The target was 7,8-dihydroneopterin aldolase from Verrucomicrobiota.

Target sequence: MDKLILREMHFSARHGVLPAEAENDQPFSATVELELSTARAGASDRIEDAIDYRKVQGVVRDVIGGSRKHLIETLAEQIAGRLLAAFPEVHAVVVEVVKPRPPVDFQFAGVSVKIRREQGGAAR

Starting nanobody, numbered sequentially along the chain: EVQLVESGGGVVQPGGSLRLSCAASGFTFRRYGMYWYRQAAGIERELIASIMSDGYTQYVDSVKGRFTISRDNSENTMYLQMNSLRAEDTGLYYCAKLPSPAFPVFVNGKLKYYWGQGTLVTVSS

This is the structural model for those sequences.
Amino acid sequence: MDKLILREMHFSARHGVLPAEAENDQPFSATVELELSTARAGASDRIEDAIDYRKVQGVVRDVIGGSRKHLIETLAEQIAGRLLAAFPEVHAVVVEVVKPRPPVDFQFAGVSVKIRREQGGAAR
Amino acid sequence: EVQLVESGGGVVQPGGSLRLSCAASGFTFRRYGMYWYRQAAGIERELIASIMSDGYTQYVDSVKGRFTISRDNSENTMYLQMNSLRAEDTGLYYCAKLPSPAFPVFVNGKLKYYWGQGTLVTVSS
């Protein structure tokens, strides 16, 4: 299955359960992969035949820039659901949300959640 | 209680036209994106068109230029105008909505939709 991928979109936001996270901005990033055929867009070279990735970025921005959430899992679920709703031709999405520098006292490269959610319109 | 009721299906010859309606009740219609799906015998339901709450429309390639989705928020009704019908357009046509305009619901990893009962379209000579 072909994919449209928006790689490592960066944001500043206050998601998290810690008091410091509610009071201070911290970096987040998101990567989304939209599973769909890209063949028609590739053959026609017309933007009308492709998903407009600016609209995809807008969905991600609206979730991460919206109301504060406690968990990055919640951000990922919201992004996945809104992308599938906005682009019903997409078969599935993969969403990764990264908190690269959580305000904790151990050293690591951050924490992320990565989920895959499927379009629910197909029925058997 | 949420209800989606499709109507306007029937038998039509190739090249003909039909207009489907989806009458909605039990929710604030203007806040929801709405969807048309179809299901031919023996295959999964497939998306054909969608219209978001702001009026933005999308179509799958097989119906572009032939089908037009629209909505009338004052009548709580979505429409599908189908022109230049072909034999492969035969099937049950369903309207659908999400459970919430803002909060997705997943069941076993799949986005949940509410469905109407469907209206049958038959395109035959």

All structures and binding effects described here came from computation, not experiment.

## Mutant 1: positions 35 and 104

The starting nanobody, the first template, received asparagine in place of both Tyr35 and Pro104. In CDR1, Tyr35 had hydrogen-bonded to the target's Ala85 backbone and touched its Pro88; in CDR3, Pro104 had rested on the target helix at Gln78 and Gly81. Computed binding fell sharply, and no reliable pose emerged. Asparagine probably lacked both tyrosine's reach and proline's rigidity.

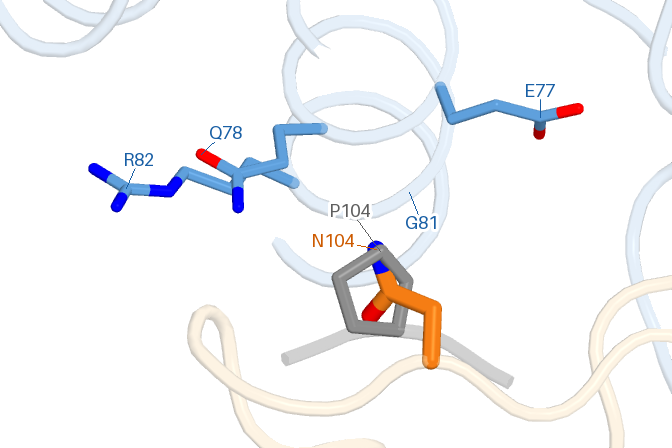
Asparagine (orange) in place of Pro104 (gray), with target Glu77, Gln78, Gly81 and Arg82 in blue. Throughout, dashed lines are the polar contacts of just the one model drawn; only those that persist from model to model count as bonds in the text.

## Mutant 2: positions 110 and 113

CDR3 took glutamine in place of Lys110, which had lain against target Glu118, and phenylalanine in place of Tyr113, which had hydrogen-bonded to target Gln119 and covered Gly120 and Gly121. The pair was predicted to be strongly deleterious. The complex could not be modelled confidently, but losing a positive charge or a bonding hydroxyl may have been responsible.

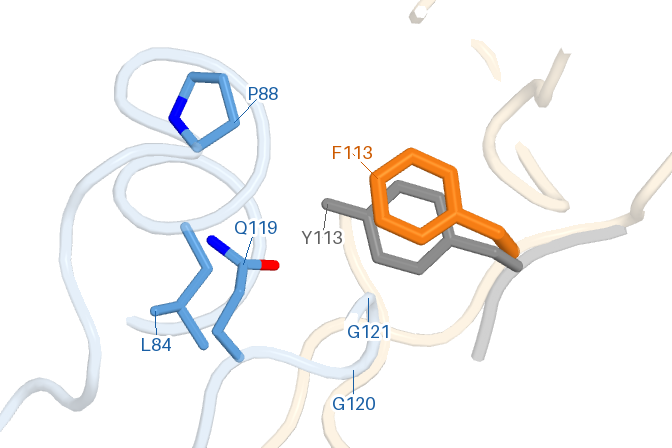
Phenylalanine in place of Tyr113, overlaid on the template's pose near target Gln119, Gly120 and Gly121.

## Mutant 3: positions 58 and 110

Arginine went in place of both Gln58 and Lys110. In CDR2, Gln58 had touched target Pro88 and hydrogen-bonded to Glu89, while Lys110 had contacted target Glu118. Computed binding went up, and this mutant became the template.

Arg58 lay against target Phe87 and Pro88 and formed a salt bridge with Glu89. Arg110 formed another with target Glu118 and hydrogen-bonded to the Gln119 backbone, despite the like charge of target Arg124 nearby. Pairing with the two glutamates plausibly helped, though neither swap was tested alone.

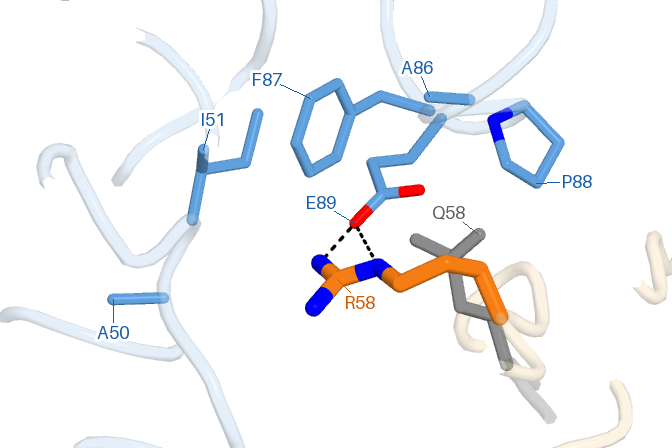
Arginine in place of Gln58, with target Phe87, Pro88 and Glu89.

## Mutant 4: positions 56 and 110

This mutant had tryptophan in place of both Tyr56, a CDR2 residue leaning on target Lys55, and Arg110, the partner of target Glu118 and Gln119. Computed binding dropped steeply, leaving no dependable pose. Tryptophan cannot form a salt bridge, and its bulk may have fitted poorly at either site.

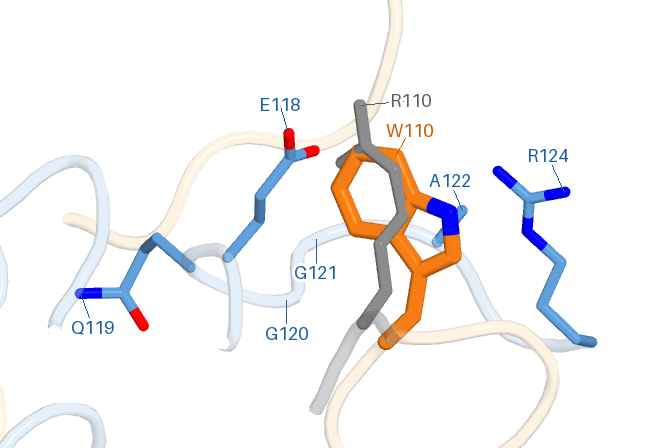
Tryptophan in place of Arg110, with target Glu118, Gln119 and Arg124.

## Mutant 5: positions 58 and 104

Lysine in place of Arg58 accompanied aspartate in place of Pro104. The arginine had paired with target Glu89, and the proline had touched target Gln78 and Gly81. The predicted effect was severely deleterious, with the binder's placement unresolved. Since lysine kept the charge, suspicion fell more on exchanging a rigid, nonpolar ring for an acid.

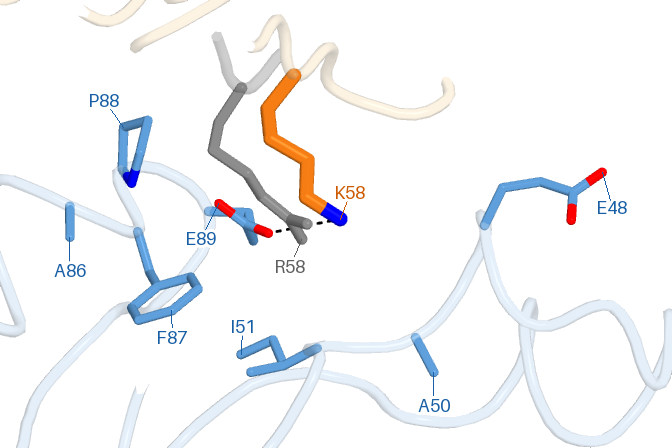
Lysine in place of Arg58, with target Phe87, Pro88 and Glu89.

## Mutant 6: positions 109 and 113

CDR3 received histidine in place of Gly109, whose backbone had hydrogen-bonded to that of target Glu118, and aspartate in place of Tyr113, then resting on target Gly120. Computed binding went far down. No trustworthy contacts were available, but histidine could have strained the backbone pairing, and aspartate offered no ring to cover the target loop.

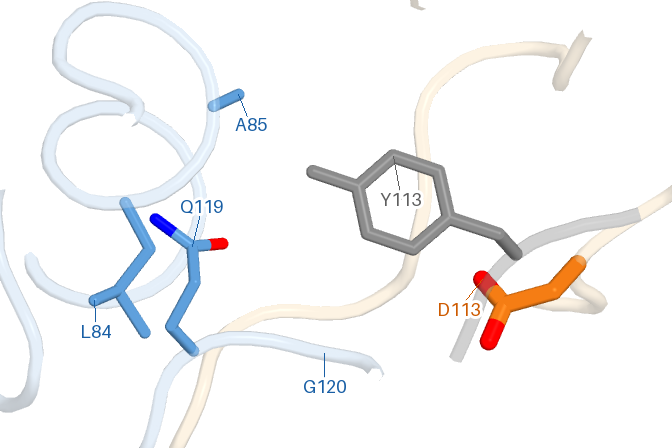
Aspartate in place of Tyr113, overlaid on the template's pose near target Gln119 and Gly120.

## Mutant 7: positions 58 and 103

Glutamine returned in place of Arg58, which had engaged target Phe87, Pro88 and Glu89, and asparagine went in place of Phe103, a CDR3 residue lying on target Gln78. The combination was predicted to be beneficial and became the template, retaining Arg110.

Gln58 now hydrogen-bonded to the target's Ala86 backbone, and Asn103 to its Gln78. Framework Arg45 also gained a backbone bond with target Ala123. A polar partner may have suited Gln78 better than a hydrocarbon ring, and the Glu89 salt bridge appeared dispensable here.

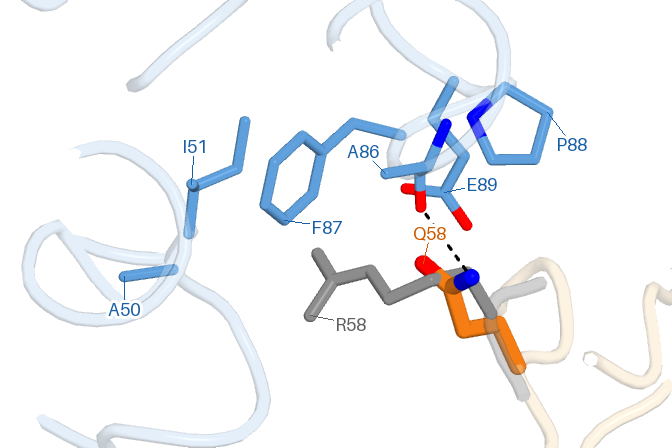
Glutamine in place of Arg58, with target Ala86, Phe87, Pro88 and Glu89.

## Mutant 8: positions 59 and 113

The swaps were arginine in place of Tyr59, a CDR2 residue that had only grazed target Glu89, and leucine in place of Tyr113, which had spanned target Gln119 to Gly121. Computed binding declined greatly. Arg59 found no lasting partner, and Leu113 touched only target Gly120. Losing tyrosine's flat face and its hydrogen bond to Gln119 probably mattered, although contacts elsewhere also rearranged.

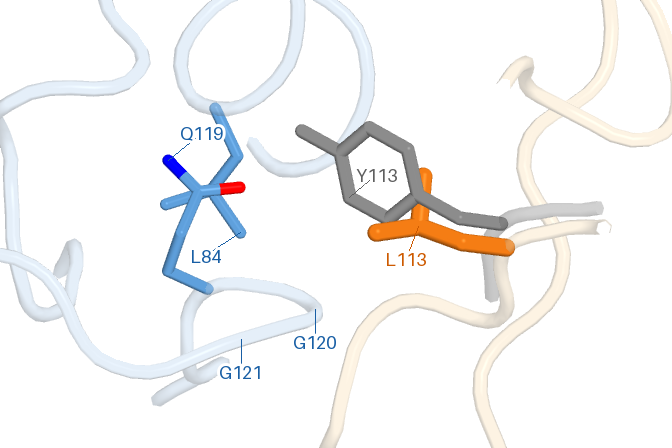
Leucine in place of Tyr113, with target Gln119, Gly120 and Gly121.

## Mutant 9: positions 59 and 109

Phenylalanine stood in place of Tyr59, at the fringe of target Glu89, and alanine in place of Gly109, the backbone partner of target Glu118. Together they were predicted to be highly deleterious, and no convincing complex formed. Glycine allows backbone angles that other residues resist, so even an added methyl group might have distorted CDR3.

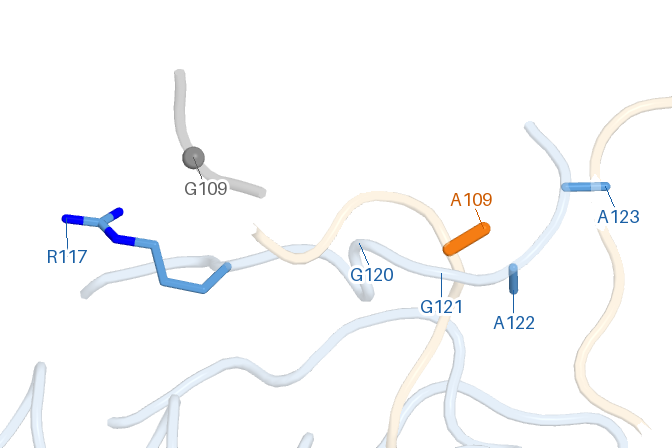
Alanine in place of Gly109, overlaid on the template's pose near target Arg117 and Gly120 to Ala123.

## Mutant 10: positions 59 and 106

Histidine in place of Tyr59 came with tyrosine in place of Phe106. Tyr59 had brushed target Glu89, while Phe106, in CDR3, had nestled among target Ala80, Gly81, Leu84 and Arg117. Computed binding rose, and both swaps entered the template.

Tyr106 hydrogen-bonded to the backbone of target Glu77 and Gly81 and lay against Glu77 and Arg117. His59 made no persistent contact. The added hydroxyl, tying the ring to the helix, was therefore the likelier contributor, though it was not isolated.

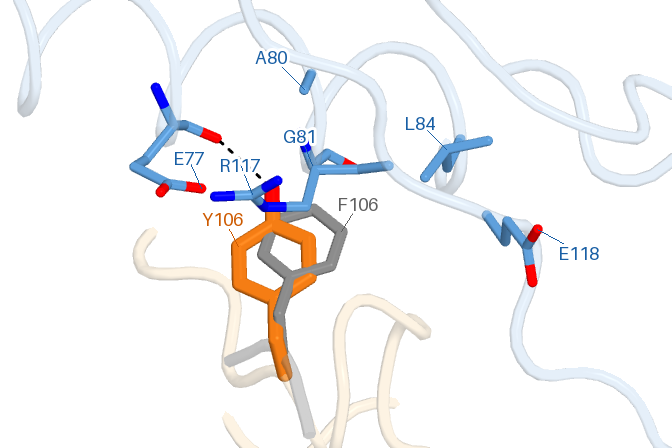
Tyrosine in place of Phe106, with target Glu77, Gly81, Leu84 and Arg117.

## Mutant 11: positions 35 and 104

Isoleucine went in place of Tyr35, which had engaged target Ala85 and Pro88, and alanine in place of Pro104, which had sat on target Gln78 and Gly81. A large fall in computed binding followed, without a reliable pose. As with the asparagines in mutant 1, the missing hydroxyl or a loosened CDR3 could have explained it.

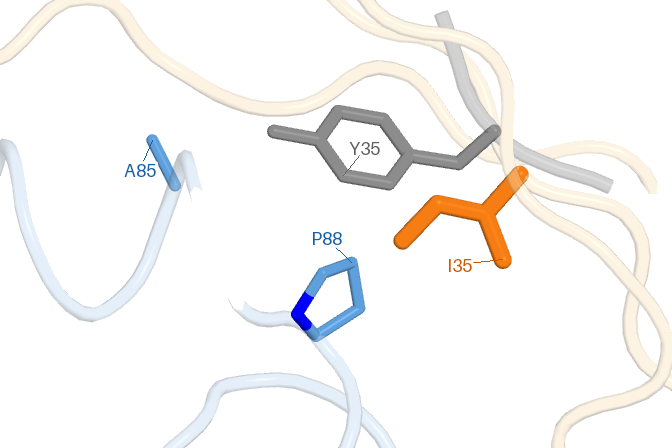
Isoleucine in place of Tyr35, with target Ala85 and Pro88.

## Mutant 12: positions 50 and 106

This mutant carried isoleucine in place of Ser50, a CDR2 residue scarcely reaching target Pro88, and serine in place of Tyr106, the partner of target Glu77, Gly81 and Arg117. It was predicted to be strongly deleterious, and its placement was uncertain. Serine was probably too short to stand in for tyrosine, while isoleucine may have crowded its surroundings.

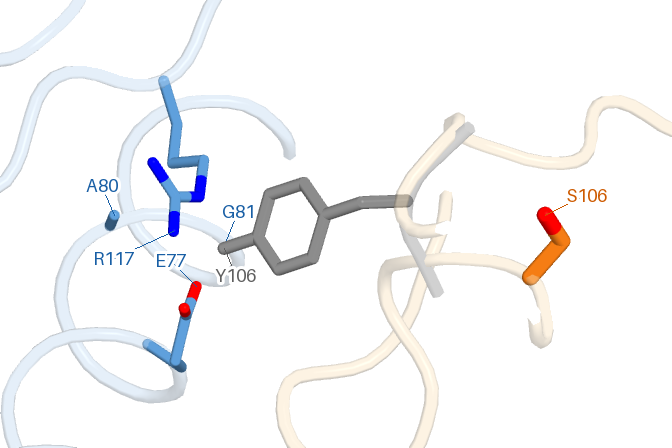
Serine in place of Tyr106, overlaid on the template's pose near target Glu77, Gly81 and Arg117.

## Mutant 13: positions 58 and 103

Valine in place of Gln58 was paired with leucine in place of Asn103. The old amides had hydrogen-bonded to the target's Ala86 backbone and Gln78, respectively. Computed binding plunged, and no clear arrangement emerged. Neither new side chain could form those bonds, suggesting that at least one site needed a polar group.

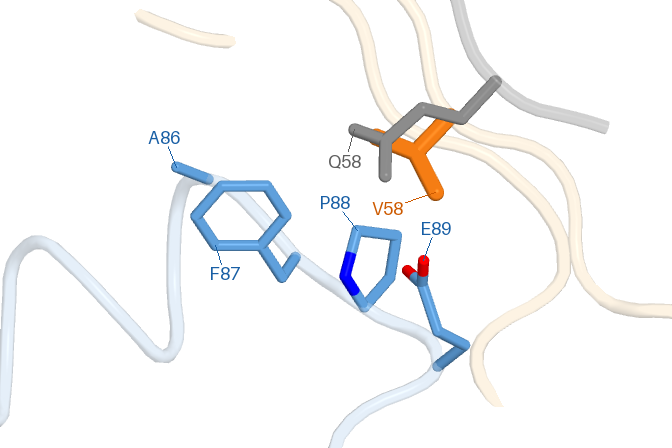
Valine in place of Gln58, with target Ala86 to Glu89.

## Mutant 14: positions 58 and 110

Arginine went in place of Gln58, which had bonded to target Ala86, and lysine in place of Arg110, which had paired with target Glu118 and touched Arg124. Computed binding went down. Arg58 regained its salt bridge with target Glu89, but Lys110 touched Glu118 without forming one, and binder Ala102 lost a backbone bond to target Arg82. This suggested that Arg110 had been the more useful half of mutant 3.

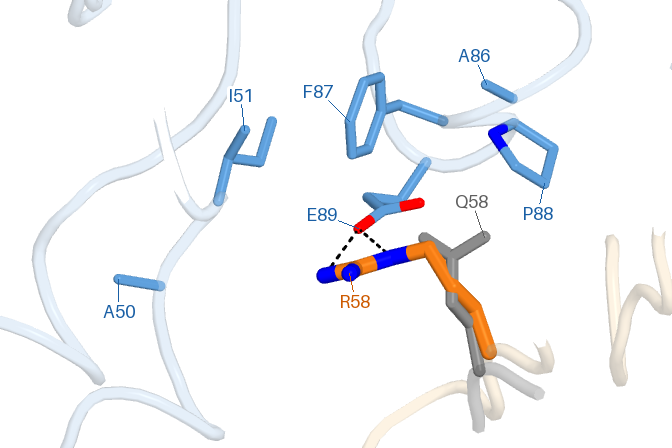
Arginine in place of Gln58, with target Ala86, Phe87 and Glu89.

## Mutant 15: positions 102 and 109

CDR3 took glutamine in place of Ala102 and lysine in place of Gly109, whose backbones had bonded to target Arg82 and Glu118, respectively. The swaps were predicted to be severely deleterious. The binder shifted, neither new residue held a stable contact, and framework Lys64 lost its salt bridge with target Asp49. The result again fitted a need for glycine at 109.

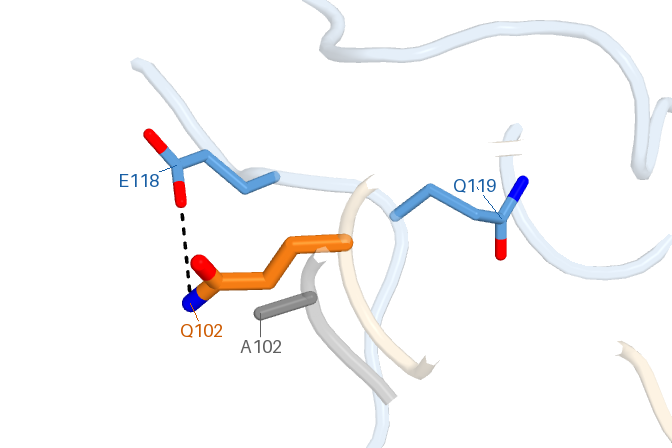
Glutamine in place of Ala102, with the template overlaid on the mutant's pose and target Glu118 and Gln119 drawn.

## Mutant 16: positions 56 and 106

Phenylalanine stood in place of Tyr56, beside target Lys55, and glutamate in place of Tyr106, which had bonded to target Glu77 and Gly81. Computed binding was much lower, with no credible pose. Glutamate removed the ring and may have been repelled by target Glu77; the cost of losing Tyr56's hydroxyl could not be separated.

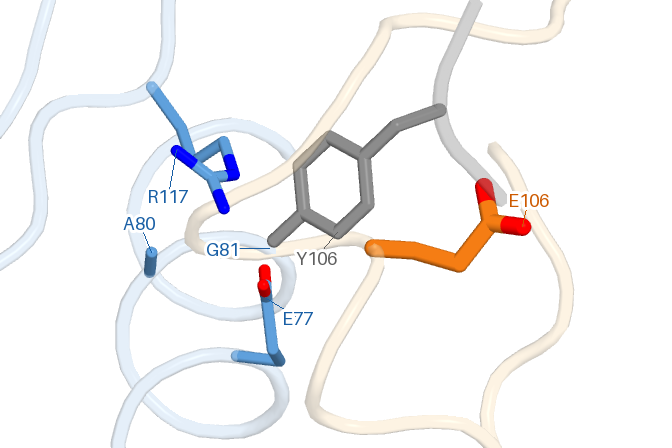
Glutamate in place of Tyr106, overlaid on the template's pose near target Glu77, Gly81 and Arg117.

## Mutant 17: positions 50 and 113

Glycine in place of Ser50, marginally in contact with target Pro88, joined phenylalanine in place of Tyr113, which had covered target Gln119 to Gly121. The prediction was strongly deleterious and gave no dependable structure. Every replacement for Tyr113 had removed its hydroxyl, so the bond to Gln119 may have mattered, though a second swap was always present.

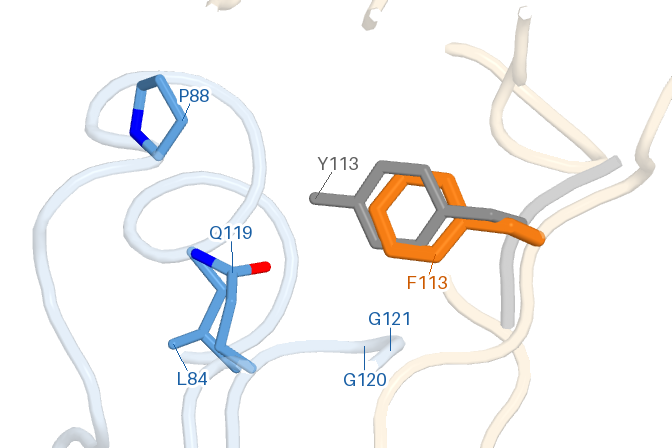
Phenylalanine in place of Tyr113, with target Gln119, Gly120 and Gly121.

## Mutant 18: positions 102 and 103

Glutamine went in place of Ala102, whose backbone had bonded to target Arg82, and histidine in place of Asn103, the partner of target Gln78. Computed binding fell substantially. Gln102 still touched Arg82 and His103 still hydrogen-bonded to Gln78, while contacts with target Ala123 and Arg124 disappeared. The lost backbone bond may have contributed, but the contacts did not clearly explain so large a drop.

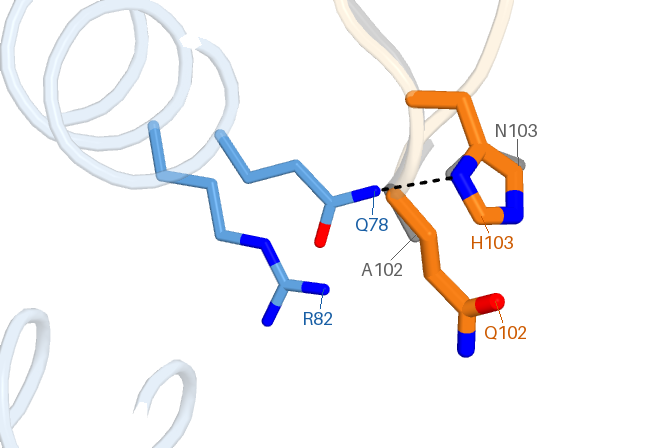
Glutamine in place of Ala102 and histidine in place of Asn103, with target Gln78 and Arg82.

## What the predictions favored

The best design was mutant 10, with computed binding far above that of the starting nanobody. It carried histidine in place of Tyr59, asparagine in place of Phe103, tyrosine in place of Phe106 and arginine in place of Lys110.

Its sequence: EVQLVESGGGVVQPGGSLRLSCAASGFTFRRYGMYWYRQAAGIERELIASIMSDGYTQHVDSVKGRFTISRDNSENTMYLQMNSLRAEDTGLYYCAKLPSPANPVYVNGRLKYYWGQGTLVTVSS

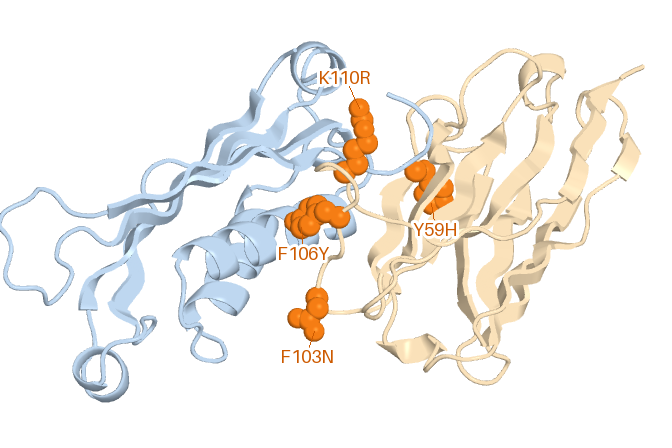
The whole complex, with the target pale blue, the binder pale orange and side chains differing from the start as orange spheres.

Because swaps always came in pairs, preferences at single positions remained inferences. Along the target helix from Glu77 to Ala86, the predictions favored binder tyrosines at 35 and 106 to reach the backbone, amides at 58 and 103 for hydrogen bonds, and compact Ala102 and Pro104. Along target Glu118 to Gly121, they favored Gly109 for backbone pairing, Arg110 for a salt bridge and Tyr113 for its ring and hydroxyl. Binder Leu111 and the framework salt bridges from Asp61 and Lys64 also supported the modelled interface but were never varied, whereas position 59 made little contact.

The predictions argued against shrinking the tyrosines at 35, 106 and 113, replacing Pro104, adding a side chain at 109, making both 58 and 103 hydrophobic, or giving up the positive charge facing target Glu118.